# Substitutions in a nanobody against a BON domain-containing protein

The target was a BON domain-containing protein from Rhizobiaceae.

Target sequence, possibly a single domain of the protein: MVFKHQHFHETSAEVEAEFPPGATLEGAVSDALASAGGVDASDVAVIARSSEVTLIGTVQLESEIARAEEVALNVAGVTTVRNELRFNRPM

Starting nanobody, numbered sequentially rather than by an antibody scheme: EVQLVESGGGLVQAGGSLRLFCAASGFTISDYLMAWLRQAPGKRREWVAMITRRGQITYADSVKDRFTISRDNAKNTVSLQMNSLKPEDTAIYFCAALPPVGRPGGDYPNHWGQGTQVTVSS

The predicted pose of the binder on its target:
């Protein structure tokens, strides 16, 4: 069962029955991030809802935040990226 | 078979504290990024806290220094300690288990809990 947004008031269910659940888009974005140059995405997670993708987690360099967004936006089916990444240099 | 179950929500006065728990069954959380999200009335679902399998922690700016995420891989649980609660923290809180990018050897599906209500009265 997909989450309904309602949980204080109702929102309509997404039209996920006409498209695979966000898992296919999540997989495509995940594959793109894993193969892209210029970003280490091993601590990044991807969530898709409809055509909106959220990136969360950590990258090693500040420049990788923008790079990860660029990669995700280039995936077919993505219209919006919510970029919640932070960079965290390991000690 | 596979589930995440949140607990610990409730009604609390502003300035108070709650501790949320998320228990996993049917899979082992040690291989996942674990996260808490929340959704307030009329608002988008937002990320609250995340802890990677290596223990790196990220918080949303709005909860930084007030909330603490922790994981206990041996008990297969994740918790969220919420201090100095504000009415703006009122939301349904969800636990999620997310595979990180580039996991070799196959797909790990995302897992989501049902959510637990937190209401902060002024």

All structures and outcomes here were predicted by computer, and none was measured in an experiment.

## Trial 1: Q56→N

Q56→N, in the binder's CDR2 loop, left the modelled interface about as good as before. Glutamine had hydrogen-bonded to target T58, whereas asparagine, one carbon shorter, only grazed target D43, T58 and N88. Binder R54 gained a hydrogen bond to target S42, which may have offset the loss. The starting design remained the running best.

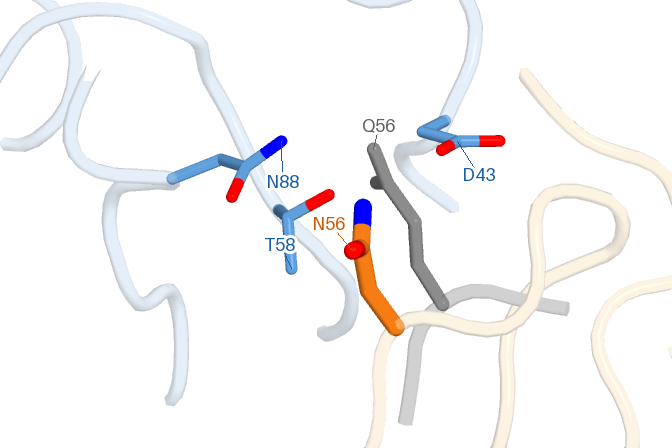
Q56→N beside target D43, T58 and N88, with the old side chain in gray, the new one in orange and target residues in blue. In every panel, a dashed line is a polar contact in that particular model; some don't hold up in repeat predictions, and the text doesn't count them.

## Trial 2: T52→S and Q56→L

Pairing T52→S with Q56→L in CDR2 made little difference to predicted binding. Binder T52 had rested against target D43, but serine, lacking the methyl group, hardly reached it. Leucine could not keep glutamine's hydrogen bond to target T58 and only brushed D43. Neither original contact seemed essential in this design, and the pair was not kept.

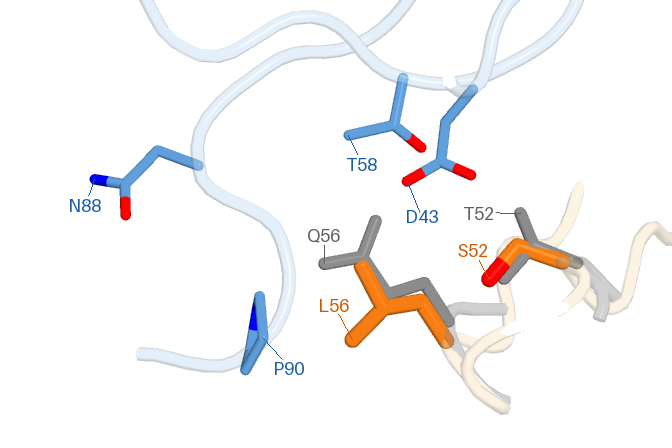
T52→S and Q56→L with target D43, T58, N88 and P90.

## Trial 3: P99→A

P99→A, in CDR3, was predicted to boost binding. Proline had lightly touched target A45, and alanine made similarly faint contact with V44, A45 and V46. The clearer changes lay in CDR2: binder R53 gained a salt bridge with target D43 and a hydrogen bond to the backbone of target S42, while binder R54 also hydrogen-bonded to S42. Proline's ring restricts the backbone, so removing it may have let the loops settle better. This variant became the running best.

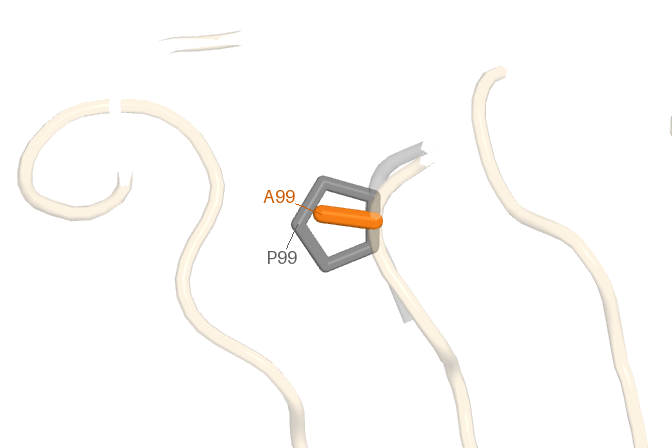
P99→A, with no target residue near enough to appear.

## Trial 4: G102→R

With G102→R in CDR3, the design was expected to bind about as well as the running best. Glycine's backbone hydrogen bond to target S30 disappeared, and arginine only skimmed A34 on the same helix. Possibly in compensation, binder P104 settled against target A34 and the backbone of binder G105 hydrogen-bonded to target D31. Glycine was retained.

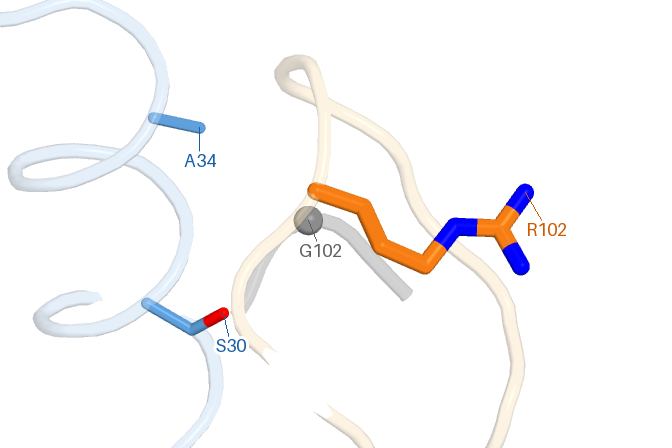
G102→R next to target S30 and A34.

## Trial 5: R53→F and R54→K

The CDR2 substitutions R53→F and R54→K together improved the modelled interface. Both arginines had formed salt bridges with target D43 and hydrogen bonds with S42. Afterwards, binder F53 lay against target D43 and A45, while binder K54 lay against D43 and kept a hydrogen bond to S42. Both new residues hydrogen-bonded to D43 through their backbones, and binder T52 gained a hydrogen bond to it too.

Close packing and hydrogen bonding may suit this aspartate better than salt bridges, which often contribute little when exposed to water. Neither substitution could be credited alone, and both entered the running best.

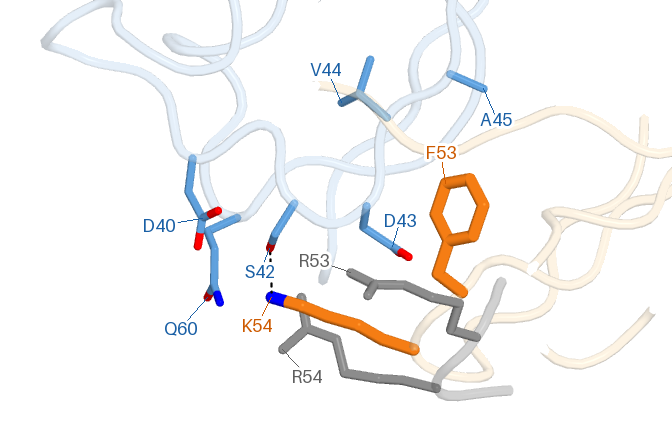
R53→F and R54→K among target D40, S42, D43, V44, A45 and Q60.

## Trial 6: V101→N

V101→N, in CDR3, was predicted to diminish binding. Valine had nestled among target S30, L33, A34, A41 and V44, a largely nonpolar patch where a helix, a loop and a strand meet. Asparagine hydrogen-bonded to S30 and to the backbones of A41 and V44, but stayed packed only against S30. Those bonds, and a new contact between binder Q56 and target N88, apparently did not repay the lost hydrophobic packing and the cost of stripping water from an amide. Valine stayed.

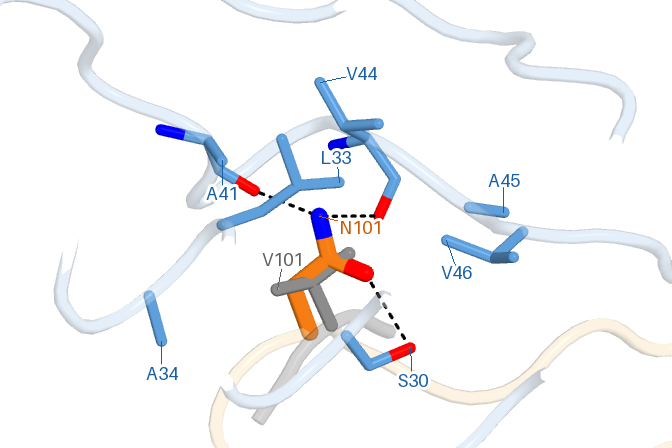
V101→N amid target residues including S30, L33, A34, A41 and V44.

## Trial 7: L98→P and N110→S

After L98→P and N110→S in CDR3, the modelled interface was neither clearly better nor worse. Proline preserved leucine's contacts with target A45 and I47 and added I56. At binder position 110, a hydrogen bond to the backbone of target V46 gave way to one with E26. Binder L33 also packed against target A45 and I56, and binder A99 formed a backbone-to-backbone hydrogen bond with target V46. The contacts did not explain why these gains brought no benefit, and the pair was set aside.

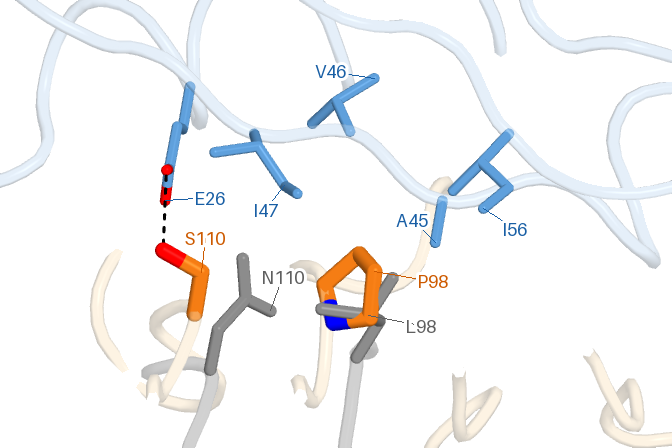
L98→P and N110→S with target E26, A45, V46, I47 and I56.

## Trial 8: F53→K

The CDR2 variant F53→K was expected to be a weaker binder. Phenylalanine had covered target D43 and A45 and made a backbone hydrogen bond to D43, but lysine found no lasting partner despite the nearby negative charge. Binder L33 gained packing against D43 and A45, while binder G102 lost its hydrogen bond to target S30. This single substitution suggested that the ring's packing was worth more here than a flexible positive charge. F53 was retained.

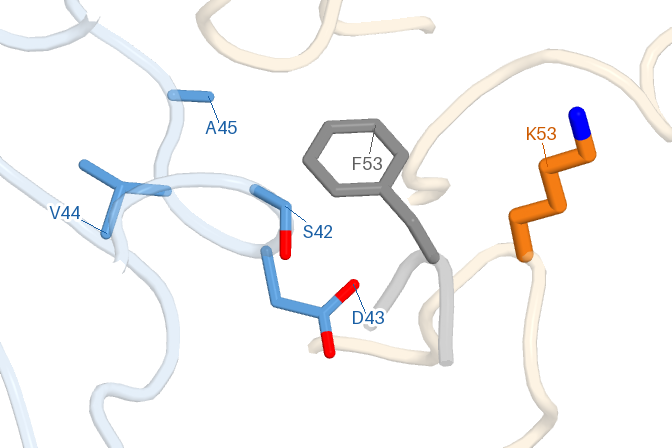
F53→K alongside target S42, D43, V44 and A45.

## Trial 9: D107→S

D107→S, in CDR3, left predicted binding essentially unchanged. Neither aspartate nor serine held a stable contact with the target, so the negative charge probably mattered little to the interface. The running best stood.

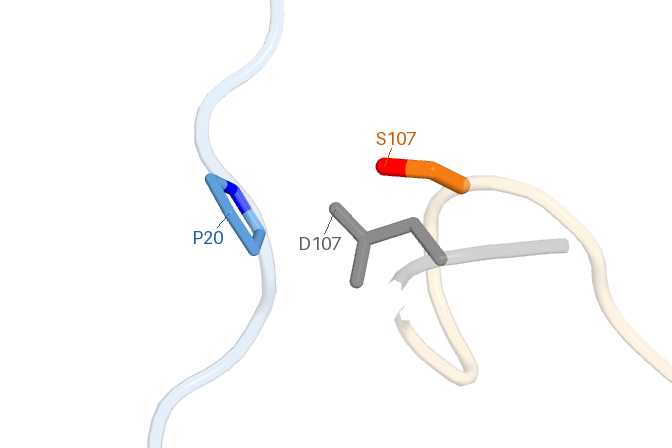
D107→S near target P20, with the old binder superimposed on the new pose.

## Trial 10: G105→S

With G105→S, also in CDR3, the modelled interface held level. Glycine had made no persistent target contact, and serine's hydroxyl found none. The loop appeared to tolerate a small side chain without profiting from it, and the substitution was not carried forward.

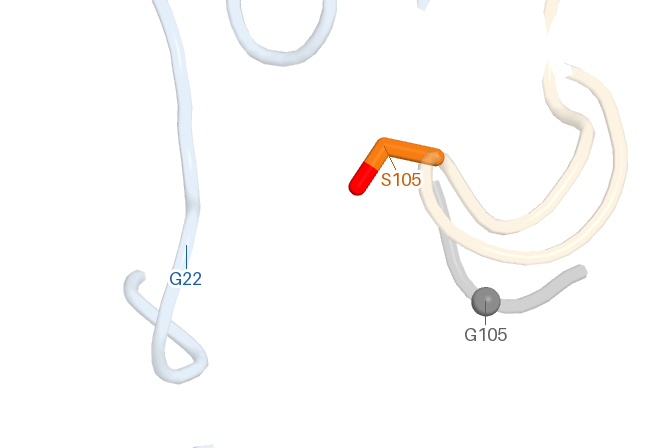
G105→S near target G22, with the old binder overlaid on the new pose.

## Trial 11: L33→K and F53→H

Combining L33→K in the binder's CDR1 with F53→H in CDR2 was predicted to diminish binding greatly. Binder L33 had lightly touched target D43, A45, I56 and G57, and F53 had lain against D43 and A45. The variant could not be placed reliably on the target, so its contacts were unknown. A charge beside nonpolar target residues, a smaller and more polar ring, or both could have been responsible. Neither substitution was kept.

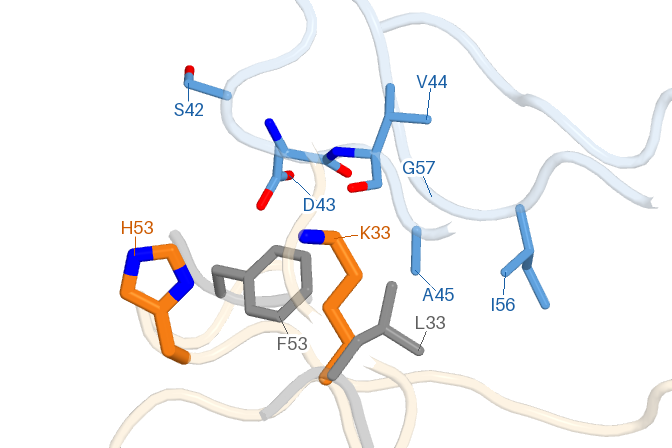
L33→K and F53→H superimposed on the earlier design's pose, with target S42, D43, V44, A45, I56 and G57.

## Trial 12: A99→G

A99→G, in CDR3, gave what was expected to be a stronger binder. Alanine had grazed target V44 and A45, and glycine grazed only A45, so direct contacts did not account for the gain. The progression from proline to alanine to glycine suggested that this position benefited from backbone freedom or reduced bulk. G99 joined the running best.

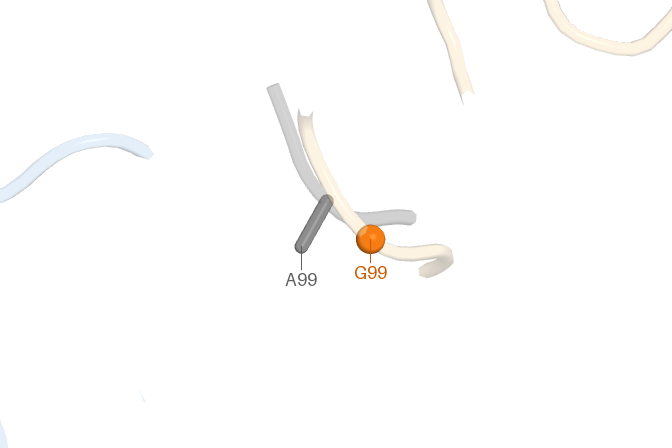
A99→G, with no target residue within drawing distance.

## Trial 13: L33→P

With L33→P in the binder's CDR1, the modelled interface deteriorated sharply. Leucine had only brushed target D43, A45, I56 and G57, yet the proline variant had no dependable bound arrangement. Proline is shorter, constrains the backbone and lacks an amide hydrogen, so it may have disturbed the shape of the binding surface. Leucine remained.

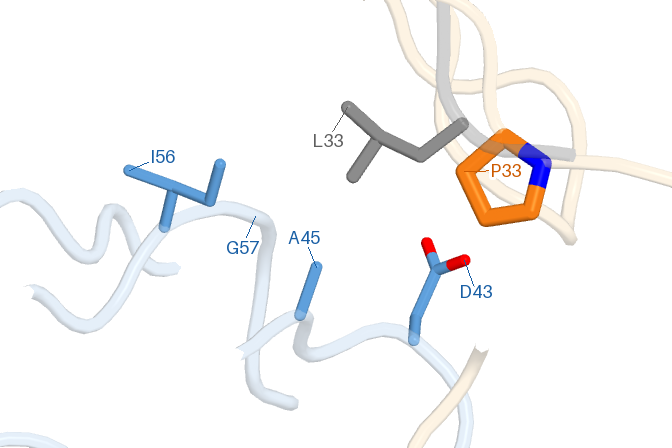
Binder L33→P with target D43, A45, I56 and G57.

## Trial 14: P104→G

P104→G, in CDR3, had no appreciable effect on predicted binding. Neither residue engaged the target consistently. In contrast to position 99, this part of the loop seemed indifferent to added flexibility, and the running best kept its proline.

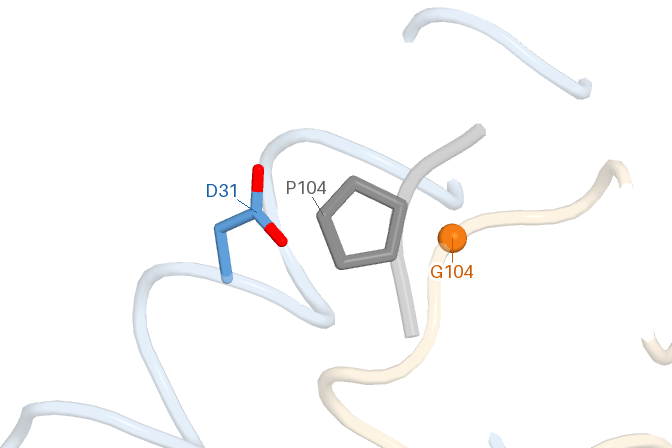
P104→G near target D31.

## Trial 15: L33→Y

The CDR1 variant L33→Y was expected to be a much weaker binder. Leucine's light contacts with target D43, A45, I56 and G57 gave way to a complex too uncertain to interpret. Tyrosine may have been too bulky or too polar for the space. Together with the proline and lysine-containing variants, this suggested a need for a medium-sized nonpolar side chain, so leucine stayed.

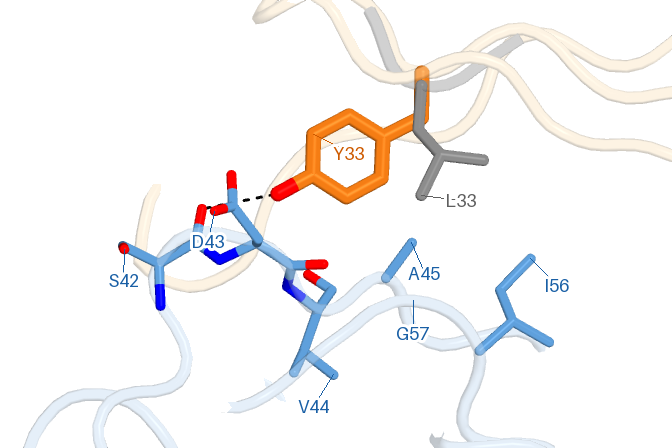
Binder L33→Y with target S42, D43, V44, A45, I56 and G57.

## Trial 16: V101→T

V101→T, in CDR3, made the modelled interface deteriorate. Threonine has nearly valine's shape, with a hydroxyl replacing a methyl group. It still fitted against target S30, L33 and A41 and hydrogen-bonded to the backbones of A41 and V44, but lost valine's packing with A34 and V44. As with asparagine, polar bonds seemed a poor exchange for nonpolar contact in this patch. The running best kept V101.

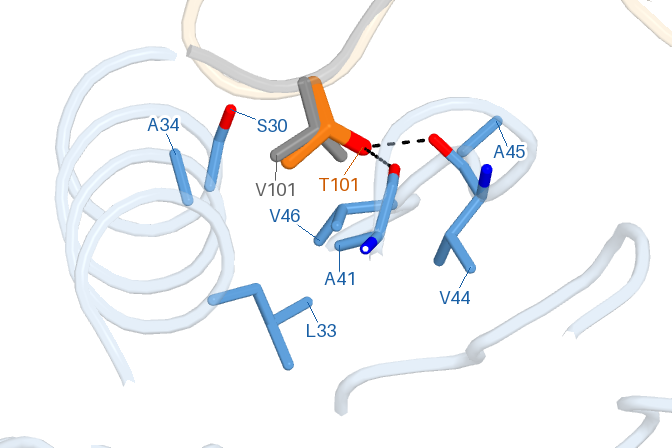
V101→T among target residues including S30, L33, A34, A41 and V44.

## Trial 17: T58→L

T58→L, in the binder's CDR2, was predicted to boost binding. Threonine had pressed against target R86, whereas leucine made only glancing contact with target G57, T58 and R86. Meanwhile, binder Q56 gained a hydrogen bond to target T58. Leucine's own contacts did not explain the improvement, which may have come from a small shift in how CDR2 sat. The substitution was carried into the running best.

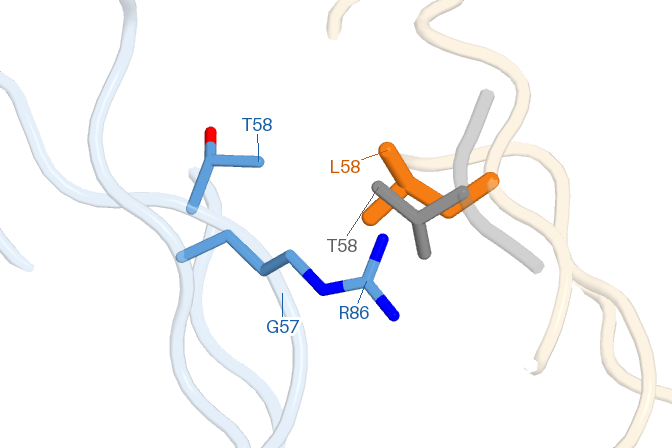
Binder T58→L beside target G57, T58 and R86.

## Trial 18: R103→K

R103→K, in CDR3, left the design expected to bind much as before. Both side chains are long and positively charged, and each only skimmed target S30, consistent with a conservative change at the edge of the interface. It was not adopted.

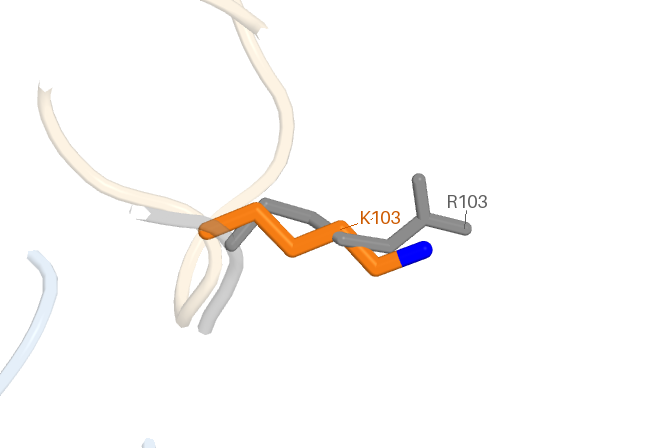
R103→K, with no target residue close enough to be shown.

## The overall best design

The best design came from trial 17 and differed from the start by R53→F, R54→K, T58→L and P99→G, the last by way of alanine. It was expected to be a much stronger binder than the start, and its interface was modelled with confidence.

Final sequence: EVQLVESGGGLVQAGGSLRLFCAASGFTISDYLMAWLRQAPGKRREWVAMITFKGQILYADSVKDRFTISRDNAKNTVSLQMNSLKPEDTAIYFCAALGPVGRPGGDYPNHWGQGTQVTVSS

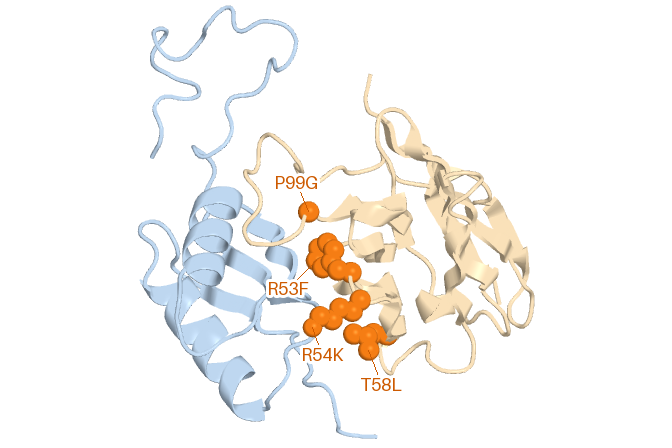
The whole final complex, with the target in pale blue, the binder in pale orange and the side chains that differ from the start as orange spheres.

## What this target wants from a binder

The predictions favored nonpolar side chains over the target's nonpolar surfaces. Binder V101 occupied the patch formed by target S30, L33, A34, A41 and V44. Binder L98, M50 and W112 between them covered target A45, I47 and I56, although M50 and W112 were never varied.

Around target S42 and D43, the favored arrangement combined packing with hydrogen bonds, using an aromatic ring at binder position 53 flanked by T52 and K54. Further hydrogen bonds ran from binder Q56 to target T58, from the backbone of binder G102 to target S30, and from binder N110 to target E26 and V46, though variants at these positions had fared about equally in earlier designs.

Some lightly contacting positions mattered as well: the predictions preferred leucine at binder positions 33 and 58 and glycine at 99. Substitutions at binder positions 103, 104, 105 and 107 made little difference. The predictions argued against polar replacements for binder V101, even ones that added hydrogen bonds, against lysine in place of F53, and most strongly against proline or tyrosine at binder position 33, or lysine there together with histidine at 53.